A tryptophan on a helix near the target's C-terminus is the landmark of this binding site, which also takes in nearby loops. The target is a DUF397 domain-containing protein from Nocardia, possibly just one domain of it, and the binder is a 93-residue minibinder.

Target sequence: MRSKWFKSSFSGSEHTCVEVRFAGDLVLVRDSKYLRDASNDPAAQPVIEVAAELWQVFLDVATGPDRTEVEGVPSIVMKSDGCVVVRAGDGTALTYTRSEWDAFIAGVWAAEFRLAA

Starting binder: SKKKKKRLKKFWKELKKVFIKSVAKKSYSPLLSFLRKQFRYFSSSPEFYRKLQELFSIIFKKLHKLQKKENPTKKEIQKALKEIEKAAKKALN

The predicted pose of the binder on its target:
């Protein structure tokens, strides 16, 4: 179980990325590029929280062909410009480039984000 | 089934092309795009879905290993493809 923020091994060391942290009963998701904009307030960094028991459901939604909304699972919208918006039920939203999202999904398929059974 | 075998042959043929392309471009994006499109064709069965996820994990790990090399050789790429083919036959039968 990874208790620190980590990213897909498919993300380059210099690339901005999806970051994930396993925090007991929650899995936390954030955008590594948030703090690269000096105008952003570090205390206000958006973090999406997913209940640990729903994390695999989120991964299945993210890798599957179906974007059906599931209660407690963030929605994923693929925009026409290639950007991907991940939105929690409380309105918290993270926006990723296609490259950042593809690196995350590659990591998902490589079993890098599985919670320990 | 003959329909399933034909689909598998087409899948394998395209997978090889996309895998080689992904190695050459030092990018997983072509492979990811291909596999996402293929996902909807392979079943709503939960058991088969898990087998497919395991196969995709093997494919991505092989790609990742080759992309860590500065200049992967043609023989190394073909070896990875043979191992992927073996895994695919085991997983999808």

At the start, Leu32 and Leu35 on the binder's second helix and Phe56 and Phe60 on its third lie against that tryptophan, Trp109. Other binder residues reach the target's Phe10 and its loop around Pro65. Every structure and outcome here is a computed prediction, untested by experiment. Each trial makes substitutions in the best binder so far, the incumbent, and is judged against it.

## Trial 1: position 32

Problem: What verdict would you give L32M for binding the target?

Solution: Neutral; predicted binding is flat, and the starting design stays. Methionine, like leucine, lies against the target's Asp102, Ile105 and Trp109, so one flexible nonpolar side chain seems to substitute for the other.

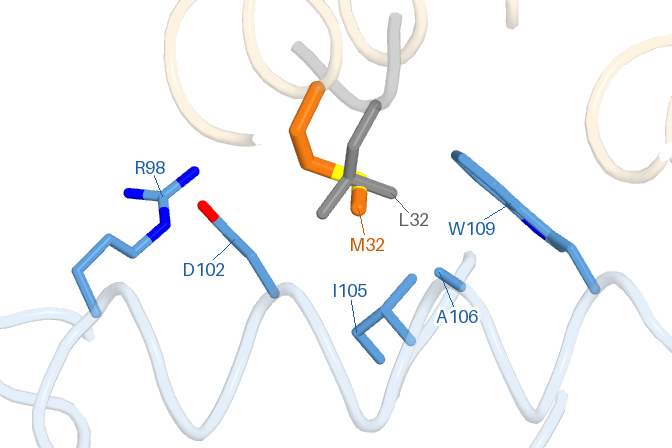
L32M near the target's Asp102, Ile105 and Trp109, with the old side chain gray, the new one orange and target residues blue. Here and below, any dashes link polar atoms that lie close in one sampled model; a bond that most other predictions lack is treated as absent in the text.

## Trial 2: positions 33 and 60

Problem: What do S33Y and F60Y together do to affinity?

Solution: They lower predicted affinity sharply and are discarded. The variant cannot be placed reliably on the target. Binder Ser33 has no steady contact, whereas Phe60 nestles among the target's Phe10, Ala106 and Trp109. A hydroxyl may suit that nonpolar patch poorly, but either tyrosine could be responsible.

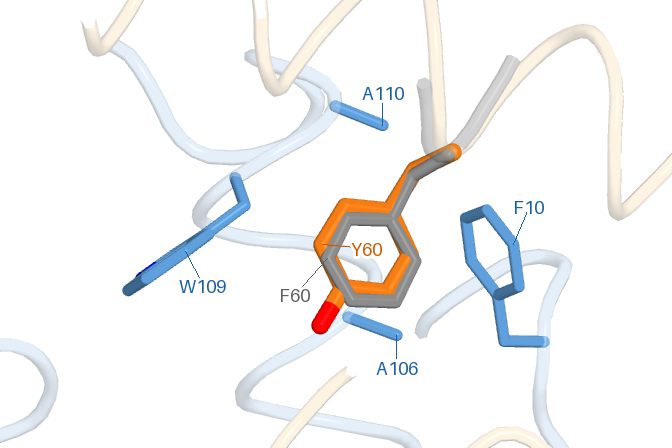
F60Y beside the target's Phe10, Ala106 and Trp109.

## Trial 3: position 35

Problem: Might the L35Y variant be expected to bind more poorly?

Solution: Yes, much poorer binding is expected, so leucine stays. Binder Leu35 rests on the target's Trp109, and with tyrosine no dependable binding arrangement emerges. The larger, rigid ring probably does not fit.

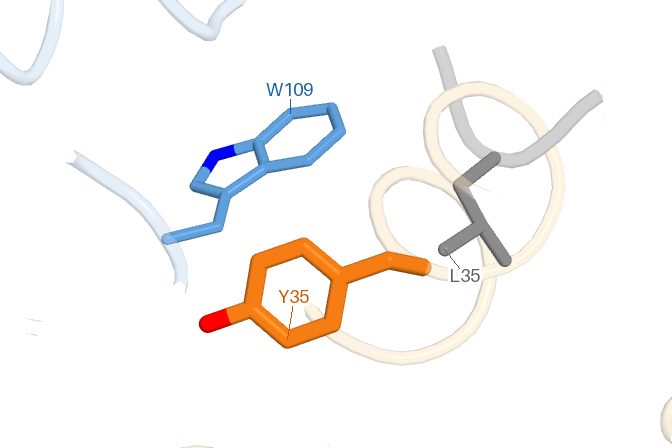
L35Y beside the target's Trp109.

## Trial 4: position 40

Problem: Does the R40M variant outperform the incumbent at binding?

Solution: No, they are predicted to perform alike, and arginine stays. Both side chains lean on the target's Pro65, suggesting that this contact uses arginine's hydrocarbon stem more than its charge.

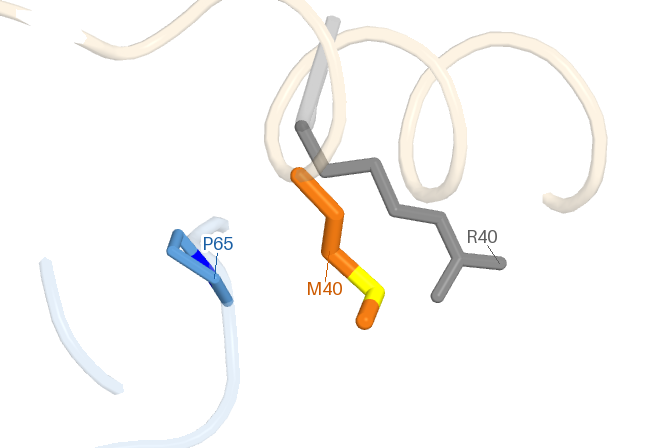
R40M beside the target's Pro65.

## Trial 5: positions 32 and 60

Problem: What verdict would you give L32I with F60M?

Solution: Favourable; predicted binding goes up, making this the incumbent. Binder Ile32 keeps the target's Asp102 and Trp109 but loses Ile105, while Met60 keeps phenylalanine's partners. Binder Tyr49 and Gln53 gain hydrogen bonds to the target's Gly64 backbone and Thr63, respectively. The helices may settle differently, though neither substitution can be credited alone.

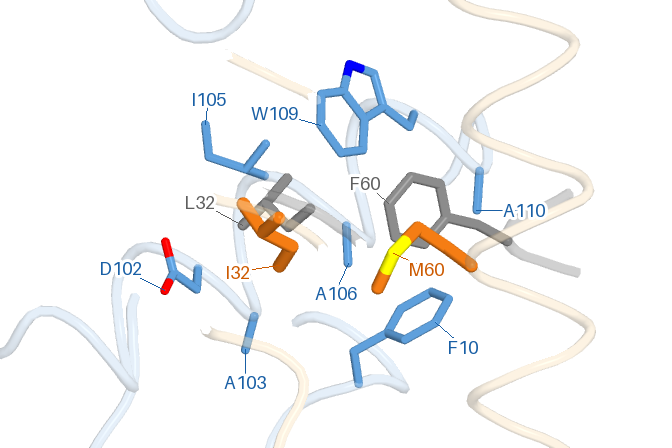
L32I and F60M among the target's Phe10, Asp102, Ile105, Ala106 and Trp109.

## Trial 6: position 57

Problem: What does S57T do to the binder's affinity?

Solution: It lowers predicted affinity, so serine stays. Threonine keeps the hydrogen bond to the target's Trp109 backbone and adds contact with Ala110, but binder Gln53 loses its bond to the target's Thr63. The extra methyl may nudge the third helix out of position.

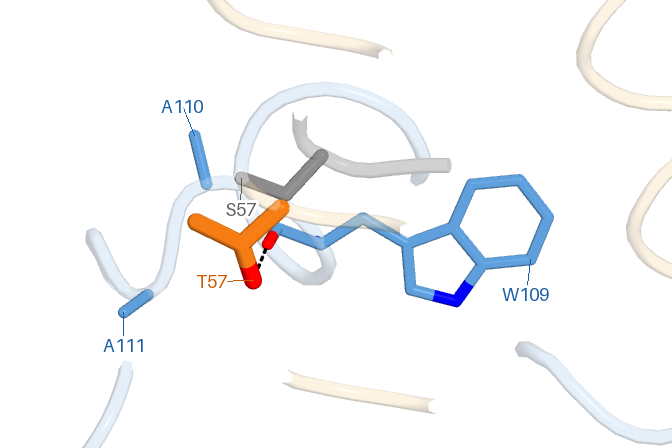
S57T beside the target's Trp109 and Ala110.

## Trial 7: position 53

Problem: Might the Q53D variant be expected to bind more poorly?

Solution: Yes, poorer binding is expected, and it is set aside. Binder Gln53 hydrogen-bonds to the target's Thr63 and lies along Trp109. Aspartate loses the bond and only grazes the ring. Beyond being shorter, it brings a negative charge that is probably costly to shield from water here.

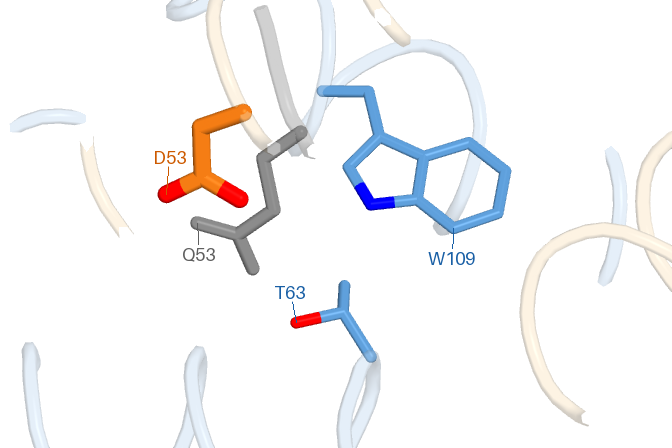
Q53D near the target's Thr63 and Trp109.

## Trial 8: position 39

Problem: Does the F39Q variant outperform the incumbent?

Solution: Yes, by a wide predicted margin, and it takes over. Glutamine keeps phenylalanine's contact with the target's Pro65 and adds a hydrogen bond to the Thr63 backbone. Binder Ile32 and Arg40 regain the target's Ile105 and Pro65, respectively, although some hydrogen bonds elsewhere disappear. Shedding a bulky ring beside the loop may matter as much as the new bond.

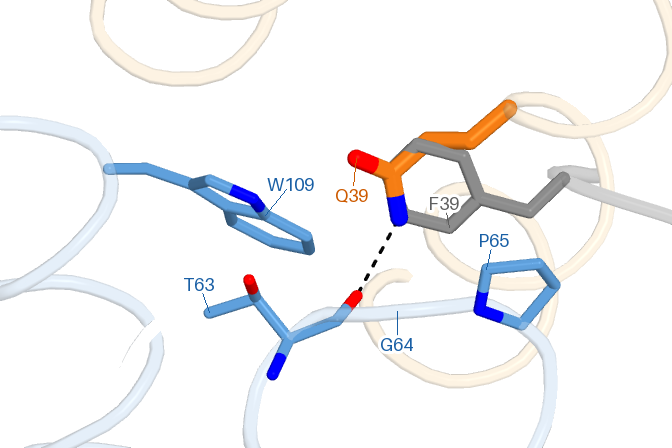
F39Q beside the target's Thr63, Gly64 and Pro65.

## Trial 9: positions 56 and 61

Problem: What verdict would you give F56Y with K61M?

Solution: Unfavourable; predicted binding goes down, and neither is kept. Binder Tyr56 still meets the target's Trp109, and Met61 settles on Phe10, which lysine only brushes. These contacts do not explain the decline. A poorly accommodated hydroxyl or the lost positive charge might.

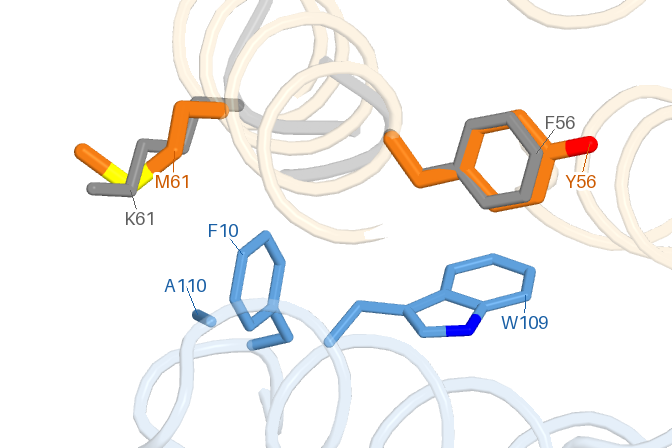
F56Y and K61M near the target's Phe10, Trp109 and Ala110.

## Trial 10: positions 29 and 57

Problem: What do S29N and S57T together do to affinity?

Solution: They lower predicted affinity greatly and are dropped. Binder Ser29 hydrogen-bonds through its backbone to the target's Asp102, while asparagine merely skims Asp102 and Arg98. Binder Thr57 presses closer to the target's Trp109 and Ala110. Its earlier setback makes threonine a suspect, though asparagine may contribute.

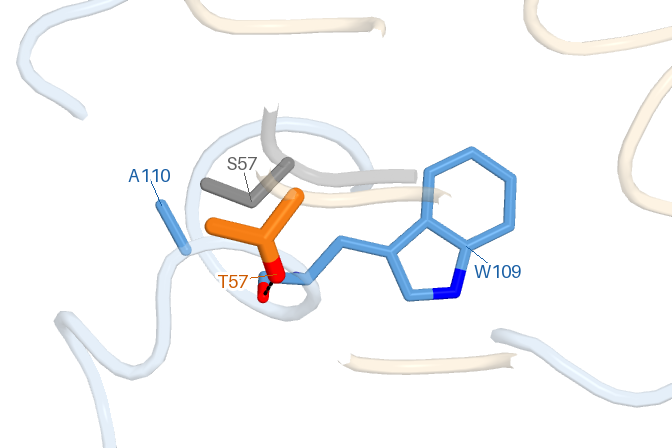
S57T next to the target's Trp109 and Ala110.

## Trial 11: positions 56 and 61

Problem: Might the variant with F56L and K61E be expected to bind more poorly?

Solution: Yes, far poorer binding is expected, so the incumbent stands. Binder Leu56 still touches the target's Trp109 but offers no aromatic face. Glu61 loses lysine's light contact with the target's Phe10 and Ala110, and brings negative charge toward an already acidic protein. Either change could be costly.

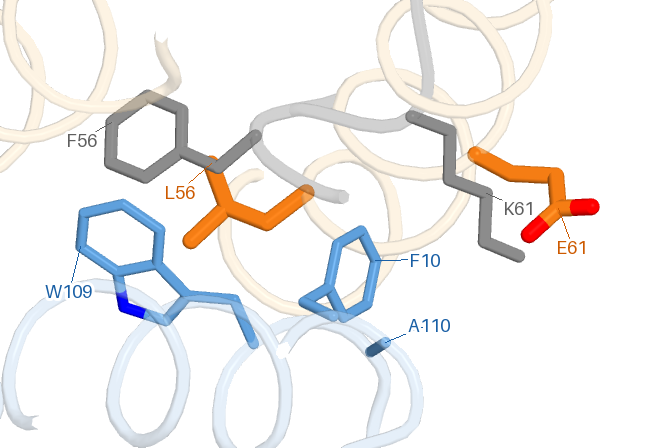
F56L and K61E near the target's Phe10, Trp109 and Ala110.

## Trial 12: position 36

Problem: Does the R36Q variant outperform the incumbent?

Solution: Yes, it is predicted to, and it becomes the incumbent. Binder Arg36 hydrogen-bonds to the target's Gly64 backbone but sits near the like-charged Arg67. Glutamine bonds instead to the backbone of Ala62 and Thr63, still touching Trp109. It plausibly satisfies the backbone without the repulsion.

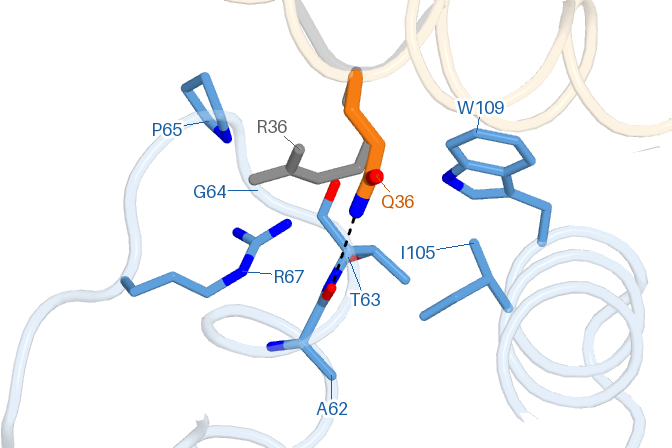
R36Q among the target's Ala62, Thr63, Gly64, Arg67 and Trp109.

## Trial 13: position 57

Problem: What verdict would you give S57W?

Solution: Unfavourable; predicted binding goes down, and serine remains. Tryptophan makes fuller contact with the target's Trp109 and Ala110, which serine here only grazes. As with threonine, added bulk may hold the binder's helix away from its preferred seat.

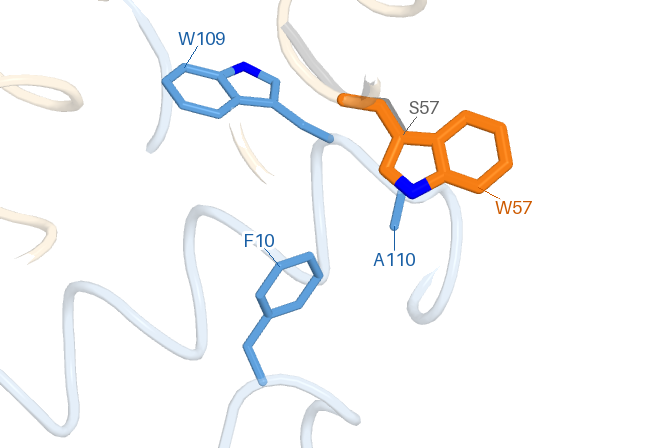
S57W beside the target's Trp109 and Ala110.

## Trial 14: positions 29 and 60

Problem: What do S29N and M60V together do to affinity?

Solution: Nothing meaningful; predicted affinity holds steady, and the incumbent stays. Binder Asn29 keeps a hydrogen bond to the target's Asp102 and reaches Arg98. Val60, though smaller than methionine, still meets the target's Phe10, Ala106 and Trp109. Both seem tolerated, unless their effects cancel.

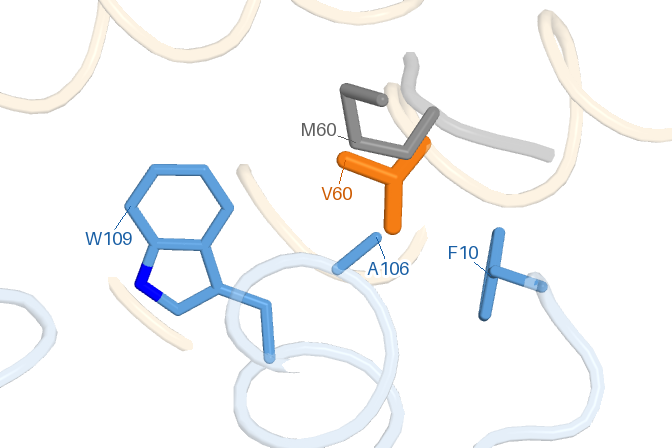
M60V among the target's Phe10, Ala106 and Trp109.

## Trial 15: positions 35 and 39

Problem: Might the variant with L35Q and Q39M be expected to bind more poorly?

Solution: Yes, much poorer binding is expected, and both are rejected. Binder Gln35 puts a polar amide against the target's Trp109, and Met39 abandons Thr63 and Pro65 for that same ring. Binder Ile32 and Gln36 lose touch with it. The nonpolar cluster appears disturbed, but this pair alone cannot show by which substitution.

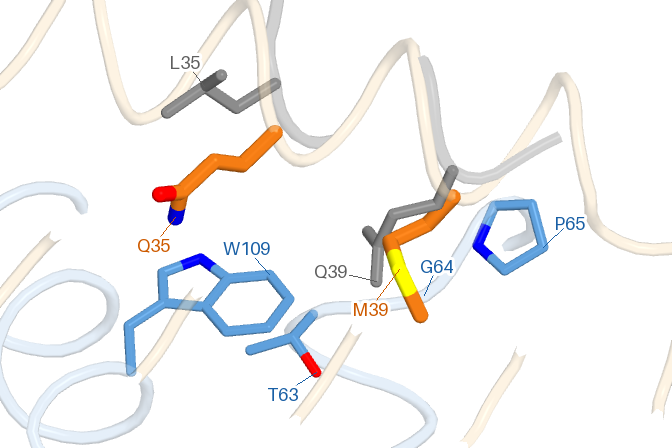
L35Q and Q39M near the target's Thr63, Pro65 and Trp109.

## Trial 16: positions 28 and 33

Problem: Does the variant with Y28K and S33D outperform the incumbent?

Solution: Yes, it is predicted to, and both are carried forward. Binder position 28 leaves the target's Phe10 to lie against Asp102, while binder Lys61 settles on Phe10. Binder Asp33 turns serine's hydrogen bond with the target's Arg98 into a salt bridge. Each new charge faces an opposite one, a likely benefit whose shares cannot be separated.

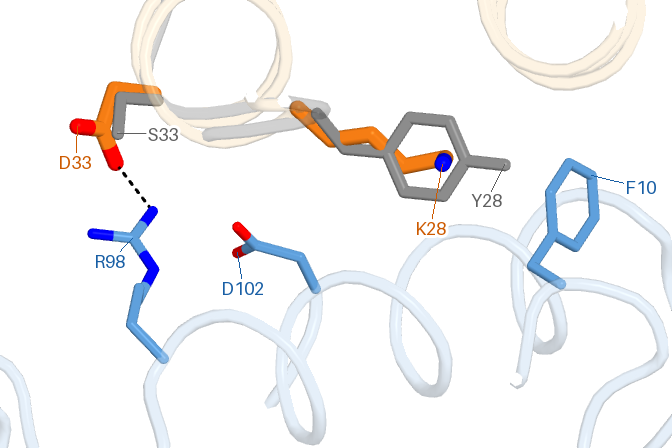
Y28K and S33D near the target's Phe10, Arg98 and Asp102.

## Trial 17: positions 35 and 39

Problem: What verdict would you give L35K with Q39H?

Solution: Strongly unfavourable; predicted binding plunges, and the incumbent stands. No reliable complex emerges, so the new contacts are unknown. Lysine would put a charge where binder Leu35 covers the target's Trp109, and histidine would return a ring to the position beside Thr63 and Pro65. Either could disrupt the fit.

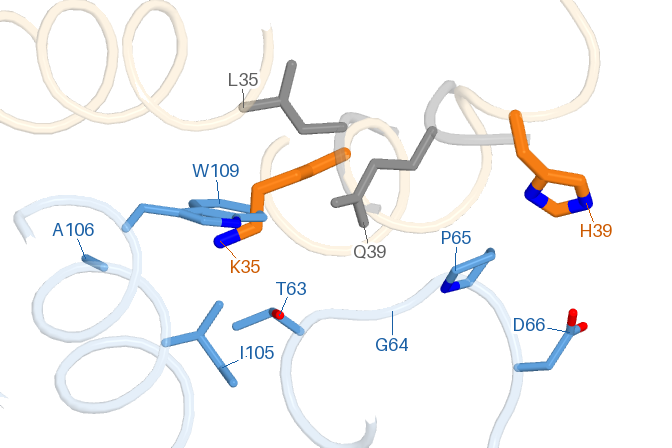
L35K and Q39H laid onto the earlier design's bound position, near the target's Thr63, Pro65 and Trp109.

## Trial 18: positions 39 and 53

Problem: What do Q39M and Q53N together do to affinity?

Solution: Nothing meaningful; predicted affinity is unchanged, and the glutamines stay. Binder Met39 loses the hydrogen bond to the target's Thr63 and only brushes the loop, while Asn53 maintains contact with the target's Trp109. That bond therefore seems dispensable, which points to L35Q as the likelier cause of trial 15's decline.

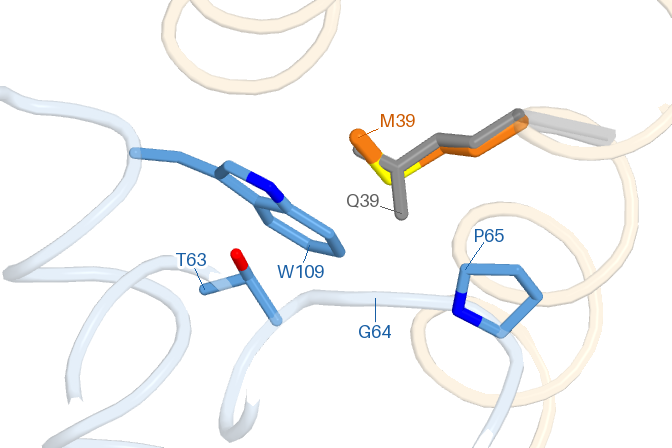
Q39M near the target's Thr63, Gly64, Pro65 and Trp109.

## Trial 19: positions 53 and 57

Problem: Might the variant with Q53N and S57G be expected to bind more poorly?

Solution: No; predicted binding is similar, and the incumbent stays. Binder Asn53 touches and hydrogen-bonds to the target's Trp109, while Gly57 makes only glancing contact with Trp109 and Ala110. Unless the effects offset each other, position 57 needs little side chain.

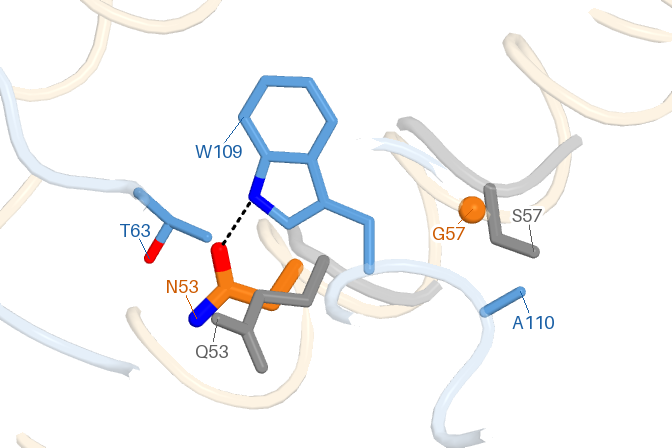
Q53N and S57G near the target's Thr63, Trp109 and Ala110.

## What the target wants

The best design is the incumbent from trial 16, carrying Y28K, L32I, S33D, R36Q, F39Q and F60M. It is predicted to bind far better than the start, with a confidently modelled interface.

Final binder: SKKKKKRLKKFWKELKKVFIKSVAKKSKSPLIDFLQKQQRYFSSSPEFYRKLQELFSIIMKKLHKLQKKENPTKKEIQKALKEIEKAAKKALN

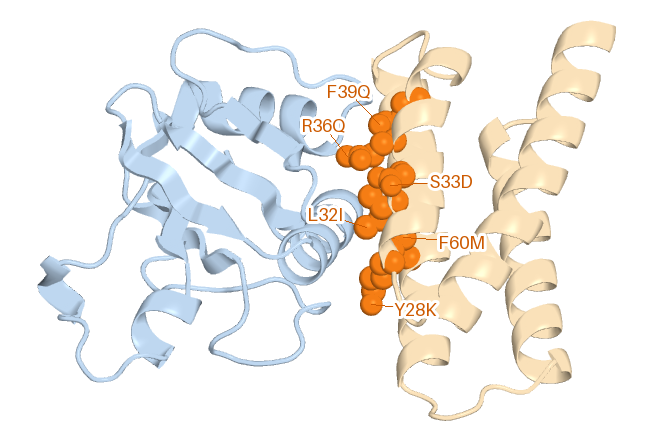
The whole final complex, with the target pale blue, the binder pale orange and side chains that differ from the start as orange spheres.

The predictions favour a nonpolar cluster around the target's Trp109, built from binder positions 32, 35, 56 and 60. Positions 32 and 60 accept several aliphatic side chains. Leu35 and Phe56 look best left alone: every variant replacing either fares worse, although only L35Y is tried singly. Binder position 57 should stay small, since threonine and tryptophan add contact yet lower predicted affinity. Position 53 appears to suit a neutral amide rather than aspartate.

Along the target's stretch from Ala62 to Arg67, the predictions favour slender, uncharged side chains. Glutamines at binder positions 36 and 39 bond to the backbone, though methionine also seems tolerated at 39. A positive charge at 36, near the target's Arg67, and a bulky ring at 39 are best avoided.

At the rim, the predictions favour complementary charges introduced as a pair, with binder Lys28 by the target's Asp102 and binder Asp33 bridging to the target's Arg98.